# Designing a nanobody against proline–tRNA ligase

Our target is proline–tRNA ligase: MAIEEVREYFNKWDMADKILEFDVSSATVELAAQAVGCEPKRIAKTLSFMVDGKAILIVVAGDAKIDNSKYKSQFSTKAKMLTPDEVIDLVGHAVGGVCPFGIKDGVNVYLDESLKRFKTVFPACGSSNSAIELTIDELEKYSNYSSWIDVCKGWE

Our starting nanobody, numbered sequentially rather than by an antibody scheme: EVQLVESGGGLVQAGGSLRLSCAASGFTDNLPGEGWYRQAPGKQRVVVASIRRNGSTDYPDSVKGRFTISRDNAKNTVYLQMNSLKPEDTAVYYCAKHTRIKGLLTPHWGQGTQVTVSS

In silico complex, binder last:
Amino acid sequence: MAIEEVREYFNKWDMADKILEFDVSSATVELAAQAVGCEPKRIAKTLSFMVDGKAILIVVAGDAKIDNSKYKSQFSTKAKMLTPDEVIDLVGHAVGGVCPFGIKDGVNVYLDESLKRFKTVFPACGSSNSAIELTIDELEKYSNYSSWIDVCKGWE
Amino acid sequence: EVQLVESGGGLVQAGGSLRLSCAASGFTDNLPGEGWYRQAPGKQRVVVASIRRNGSTDYPDSVKGRFTISRDNAKNTVYLQMNSLKPEDTAVYYCAKHTRIKGLLTPHWGQGTQVTVSS
């Protein structure tokens, strides 16, 4: 399971014990919010796309949706999501547990401005029943992000 | 084995106040996700207040400044003070708390208490 890779990743900072695992699903924003006990917008969902033959991840707030015009301005191409098999092969996580932690080399991570509204957010941890609470500073540190971007709508 | 019992709901006029109580029994740990939710007819259950083990709290914008969550650990009771109530606050209010069994967290909800705010 990819959660074991995420635990190993977080052990570098003694953070693996902060991973929350549930006996209920947290595979969608709504399910994660119920499992964690937070507003859906504080769930940090990780979206995966193909850009110039390479996988990228964009971490966005739970209430944010990709804005096609902003995305095209940022990446010079239309949004094309990875298929479930591509997520496994290129990122190393399965759908429902995608996160920027413990991922394969060569995957660029971007953080969307929609996340900056919150003191803490809850990204997934590599399984359909896990999450971790991180400050924005911790998310920056642990995601090894390339840059902040503004490619979403529905959150203002 | 575990039990959550909400009380303090009722009928109140707009602008009024209510204090809800949630008595917990059978829980052995203070775990994340403790808080209050509400569910209006035909709507999803949504969080309206949460409190962490360290005492920090979170509220959605719709209730921030009007609702206050607090905890009395000696009584195993969580409270929700609701001020300046509006008709849109009408809902069944549930408290929630986790158990942990073999490292896995399970959310639990009480039976709910009705709050009705008349205009």

Every structure and every effect on binding here is a computed prediction, not a measurement.

## 1. L105M

We begin in the binder's CDR3 with L105M, which is a poorer predicted binder than the starting design. The leucine rests against target L20 and F22, while its backbone hydrogen-bonds to those of E21 and D23. With methionine, the nanobody cannot be placed reliably, so we have no new contacts to examine. We keep leucine.

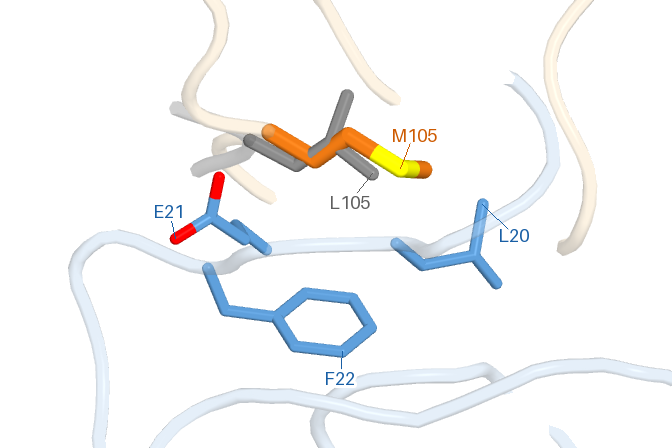
L105M beside target L20, E21 and F22, with the old side chain gray, the new one orange and target residues blue. Dashes in these pictures mark polar contacts in a single prediction; the description keeps to bonds found in a majority of the models.

## 2. P32W

In CDR1 we try P32W, and it comes out far ahead in the prediction. Proline touches target L20. Tryptophan preserves that contact and adds a hydrogen bond to the backbone of target V36, so its broad ring and NH donor probably both suit this spot. Binder H98 also gains contacts with target Q34 and G37, although binder R52 and L105 lose some of theirs. This becomes the best design so far.

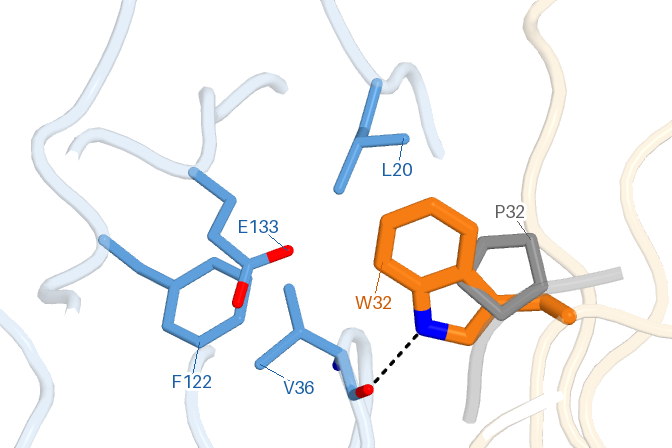
P32W among target L20, V36, F122 and E133.

## 3. R52I, G103R and P107Y

Combining R52I in CDR2 with G103R and P107Y in CDR3 gives a much poorer predicted binder than the best design so far. Isoleucine cannot form arginine's salt bridge to target E133, and a bulky residue at 103 might disturb glycine's backbone bond to target E21. P107 has no regular partner to lose. The mutant's placement is too uncertain to test these ideas.

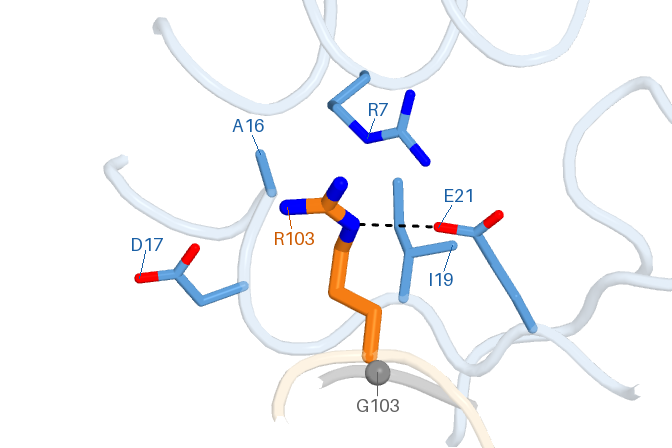
G103R near target D17, I19 and E21.

## 4. W32V

With W32V, we expect a far weaker binder, and no dependable complex emerges. Valine is hydrophobic, but it probably lacks the reach to cover target L20 as tryptophan does, and its side chain offers no hydrogen bond to target V36.

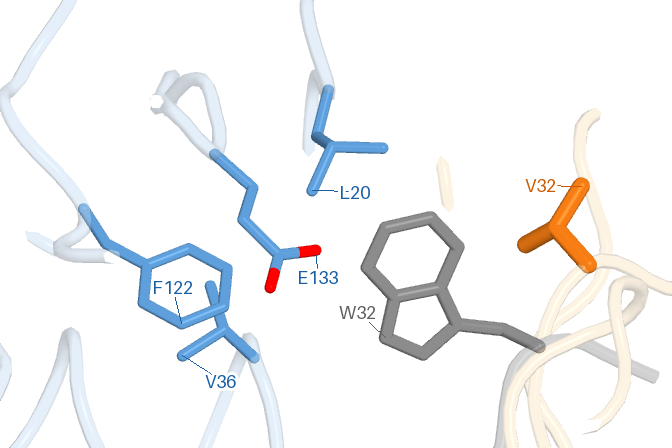
W32V with target L20, V36, F122 and E133.

## 5. S50R

The CDR2 substitution S50R falls far behind in the prediction. The small serine only grazes target G37, and there may be no room for a long, charged arginine. That remains a guess, because the mutant has no reliable bound arrangement.

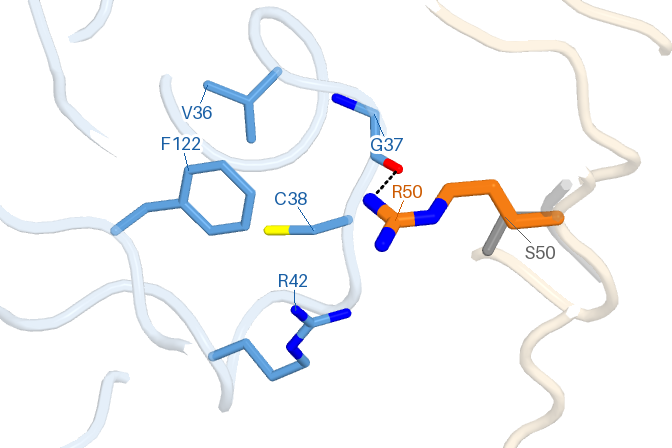
S50R beside target G37, C38 and R42.

## 6. L105Y

Back in CDR3, L105Y is expected to be a much weaker binder. Leucine touches target F22 and V36. Tyrosine keeps F22 and the backbone bond to E21, and adds one to D23, but lets go of V36. Meanwhile, binder H98 loses target Q34 and G37, and binder R100 loses its hydrogen bond to target D17. The larger ring seems to shift the loop toward target D23 and V24 at the expense of more useful contacts.

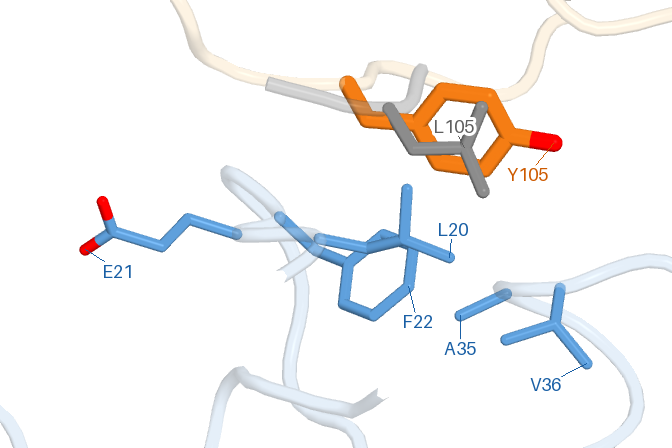
L105Y among target E21, F22 and V36.

## 7. D58N and L104V

Pairing D58N in CDR2 with L104V in CDR3 leaves predicted binding about level. Asparagine gives up the salt bridge to target R42, but also removes a negative charge near target E39, and those effects may cancel. Valine stays against target F22 while trading D23 for E21. Neither substitution is carried forward.

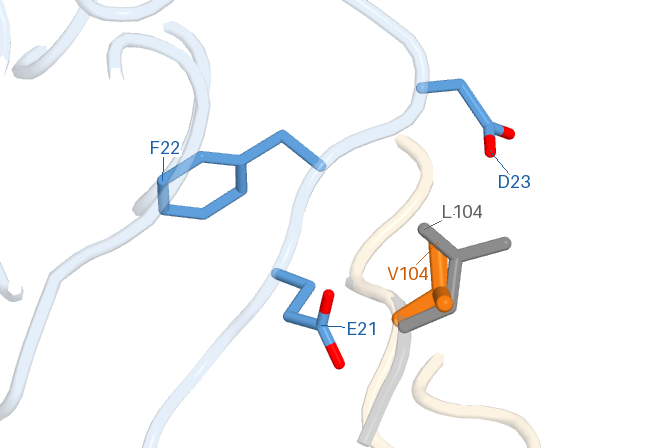
L104V alongside target E21, F22 and D23.

## 8. R52E, L104F and T106D

The mutant carrying R52E, L104F and T106D comes out behind in the prediction. Reversing the charge at 52 creates a salt bridge to target R42, but puts an acid beside target E133, and binder D58 loses its own bridge to R42. In CDR3, F104 touches target E21 in place of F22 and D23, while D106 sits near the acidic target D23. Repulsion plausibly contributes, though we cannot separate the substitutions.

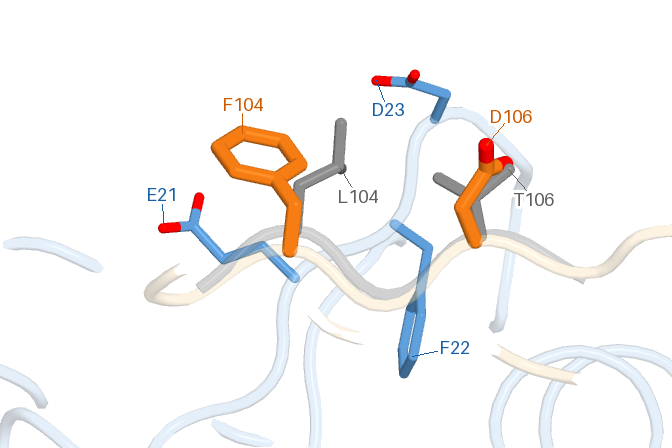
L104F and T106D beside target E21, F22 and D23.

## 9. W32F and L104N

Together, W32F and L104N make a far poorer predicted binder, with no trustworthy position on the target. Phenylalanine is aromatic but lacks tryptophan's donor for the target V36 backbone. Polar asparagine replaces a leucine that lies against target F22 and D23. Either change could be responsible.

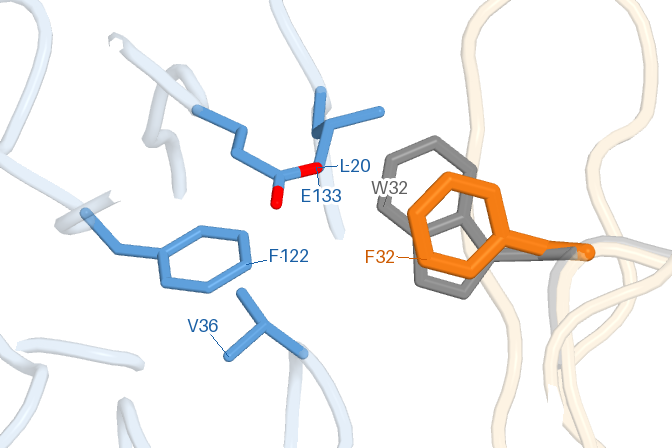
W32F near target L20, V36 and F122.

## 10. G103T and P107T

Now we put two threonines into CDR3, G103T and P107T, and get a better predicted binder. T103 retains glycine's backbone bond to target E21, adds another hydrogen bond to that residue, and nestles against both D17 and E21. A small hydroxyl-bearing side chain seems to suit this acidic patch. T107 brushes target Q34 and A35, where proline has no consistent contact, so the credit may be shared. Both join the best design so far.

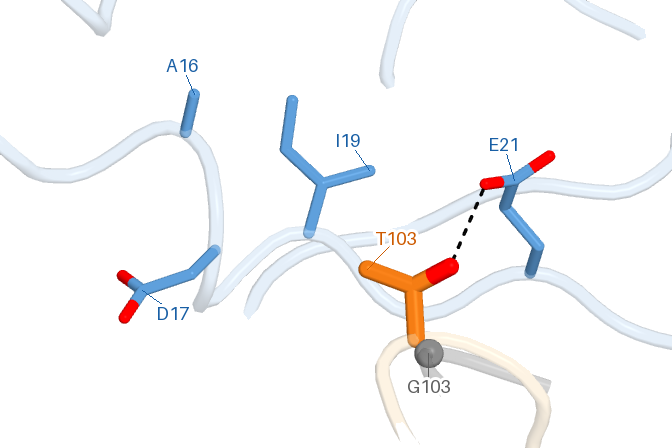
G103T with target D17, I19 and E21.

## 11. W32I

W32I lands far behind in the prediction. In the best design so far, tryptophan spans target L20 and F122 while bonding to the V36 backbone. Isoleucine, like valine, leaves the complex uncertain, which suggests that hydrophobicity alone is not enough here.

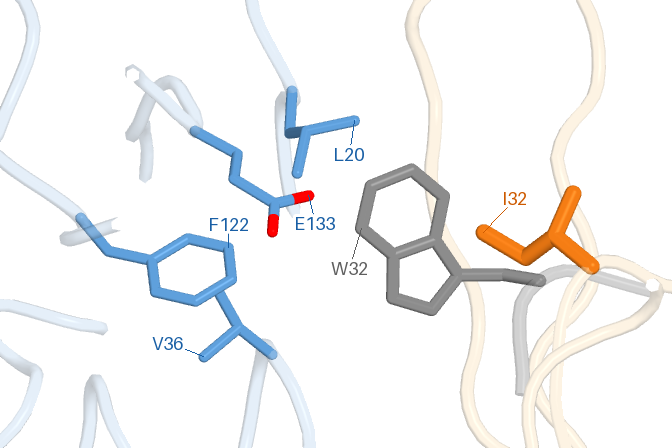
W32I among target L20, V36 and F122.

## 12. G33A, R52W and R53S

With G33A in CDR1, plus R52W and R53S in CDR2, we expect a stronger binder. Position 52 gives up its salt bridge to target E133, but escapes the like charge of target R42 and lays a ring against G37 and C38. Binder S50 also gains a hydrogen bond to the target G37 backbone. Positions 33 and 53 have no lasting target contact before or after, so tryptophan is the tempting explanation, but it is not tested alone. We carry all three forward.

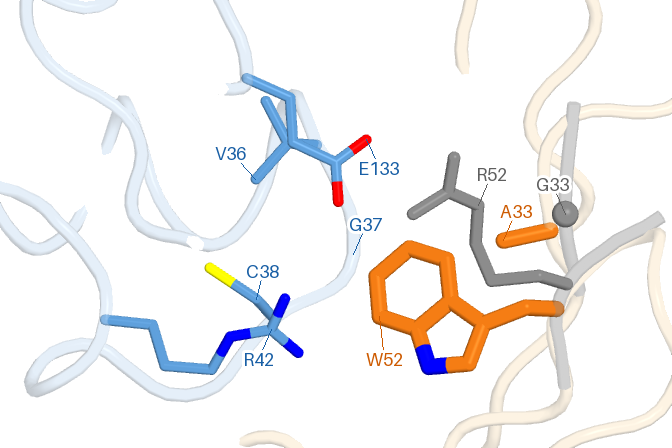
R52W and G33A near target G37, C38, R42 and E133.

## 13. W32Y, H98L and R100L

Combining W32Y with the CDR3 substitutions H98L and R100L yields a poorer predicted binder. Tyrosine only skims tryptophan's partners. L98 touches target V36 where histidine touches G37, and L100 keeps arginine's contact with target L20. Each position loses a hydrogen bond to the target backbone, at V36, A35 and D17 respectively, and nonpolar contact apparently fails to compensate.

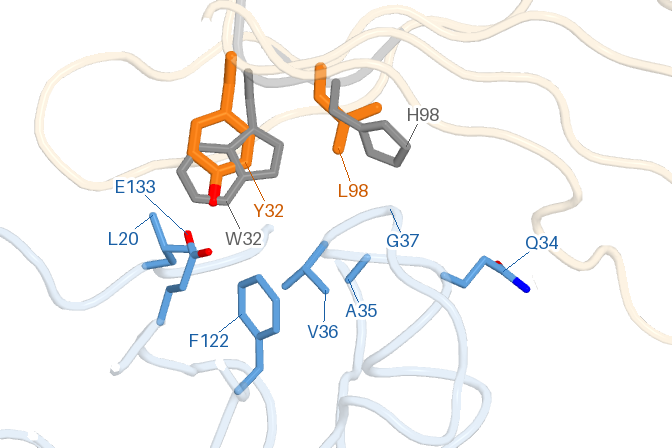
W32Y and H98L with target L20, A35, V36, G37 and F122.

## 14. W52S and D58G

Trimming CDR2 with W52S and D58G puts the mutant behind in the prediction. Serine loses tryptophan's contacts with target G37 and C38, while glycine loses the salt bridge to R42 and merely grazes E39. Binder S50 and H98 also lose their bonds to the target backbone, suggesting that this whole patch loosens.

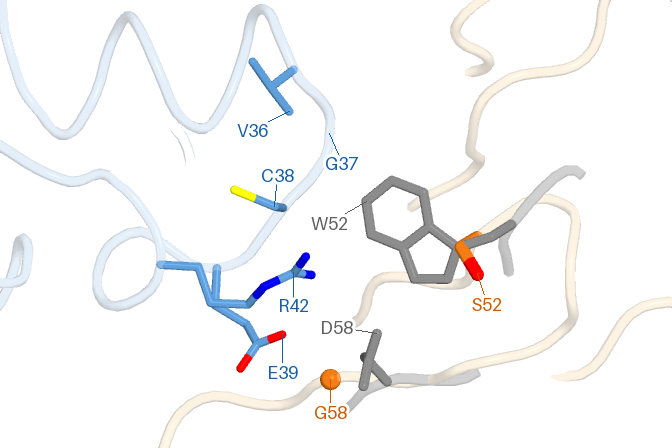
W52S and D58G beside target G37, C38, E39 and R42.

## 15. W32P and T103S

Here W32P restores the original proline alongside T103S, and the expected result is a far weaker binder. No reliable complex is available to inspect. Serine retains a hydroxyl that could serve target E21, whereas proline has neither tryptophan's broad surface nor its donor. Our earlier single substitutions make position 32 the likelier cause.

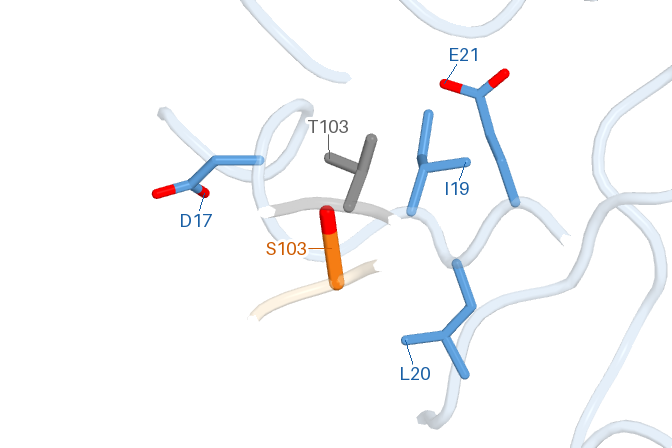
T103S near target D17, I19 and E21.

## 16. E34M and L104R

E34M in CDR1 with L104R in CDR3 is a much poorer predicted binder, and its placement is uncertain. Arginine puts a charge where leucine meets the ring of target F22, which may be unfavorable. Binder E34 has no regular target partner, so the contacts cannot explain any effect of replacing it.

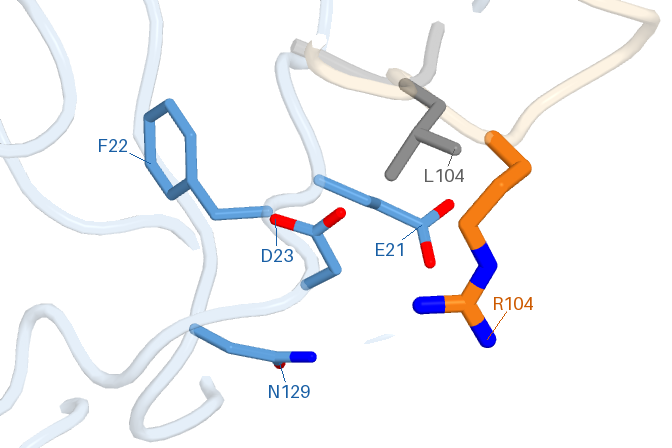
L104R alongside target E21, F22, D23 and N129.

## 17. R100L, L105V and T106L

Three CDR3 substitutions, R100L, L105V and T106L, come out far behind in the prediction. L100 loses the bond to the target D17 backbone and only brushes L20. V105 keeps target F22 and gains L20 and a backbone bond to D23, but loses V36. L106 presses closer to target D23, and binder T103 loses a hydrogen bond to target E21. As with L105Y, extra contact at D23 does not appear to repay losses elsewhere.

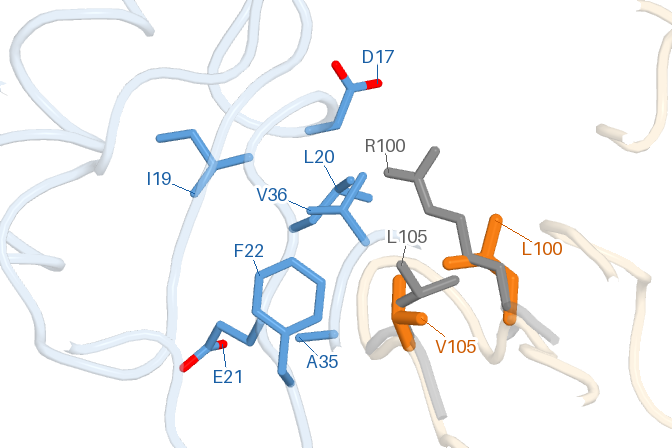
L105V and R100L among target D17, L20, F22 and V36.

## 18. D58E and R100S

With D58E and R100S, predicted binding is essentially unchanged. Glutamate preserves the salt bridge to target R42 and touches E39, at the price of bringing like charges together. Serine drops arginine's contacts with target D17 and L20, while binder T103 moves to target I19 and binder L105 trades target V36 for L20. These exchanges may balance, so neither R100 nor that V36 contact seems indispensable. We adopt neither substitution.

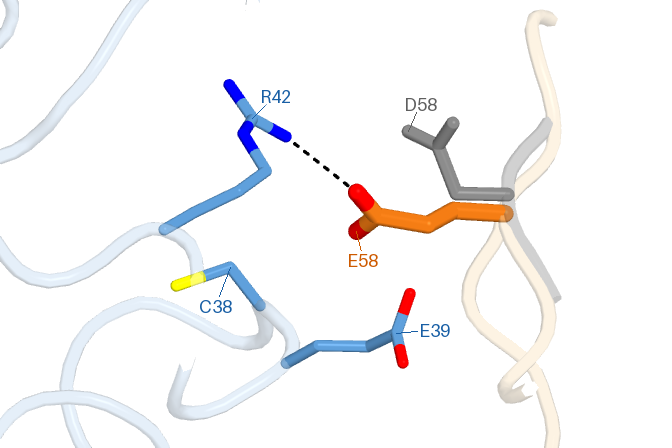
D58E beside target C38, E39 and R42.

## What this target wants from a binder

The best design overall is mutant 12, carrying P32W, G33A, R52W, R53S, G103T and P107T. It is a far better predicted binder than the start, with a confidently modelled interface.

Its sequence is: EVQLVESGGGLVQAGGSLRLSCAASGFTDNLWAEGWYRQAPGKQRVVVASIWSNGSTDYPDSVKGRFTISRDNAKNTVYLQMNSLKPEDTAVYYCAKHTRIKTLLTTHWGQGTQVTVSS

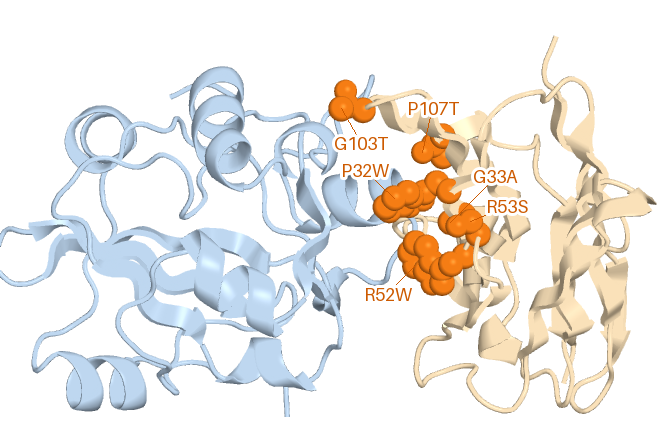
The final complex, with the target pale blue, the binder pale orange and side chains that differ from the start as orange spheres.

Above all, the predictions favor tryptophan at binder position 32, covering target L20 and F122 while hydrogen-bonding to the V36 backbone. Every mutant that replaces it falls behind, although the other aromatics appear only alongside further substitutions.

In CDR3, they favor backbone pairing with target E21, and leucine at 105 against target F22 and V36; methionine and tyrosine each do worse there. Combined substitutions give more tentative support to threonine at 103, a modest aliphatic residue at 104, and histidine at 98 bonding to the target A35 backbone.

In CDR2, the favored combination is a small serine at 50, tryptophan at 52 over target G37 and C38, and an acid at 58 facing target R42, though asparagine seems tolerated. The binder's framework residues Y37 and V47 touch target Q34 and E39, but are never varied.

Finally, the predictions argue against arginine at 50 and, less directly, against arginine at 103 or 104, added acids beside target D23 or E133, and trading hydrogen bonds to the target backbone for nonpolar contact alone.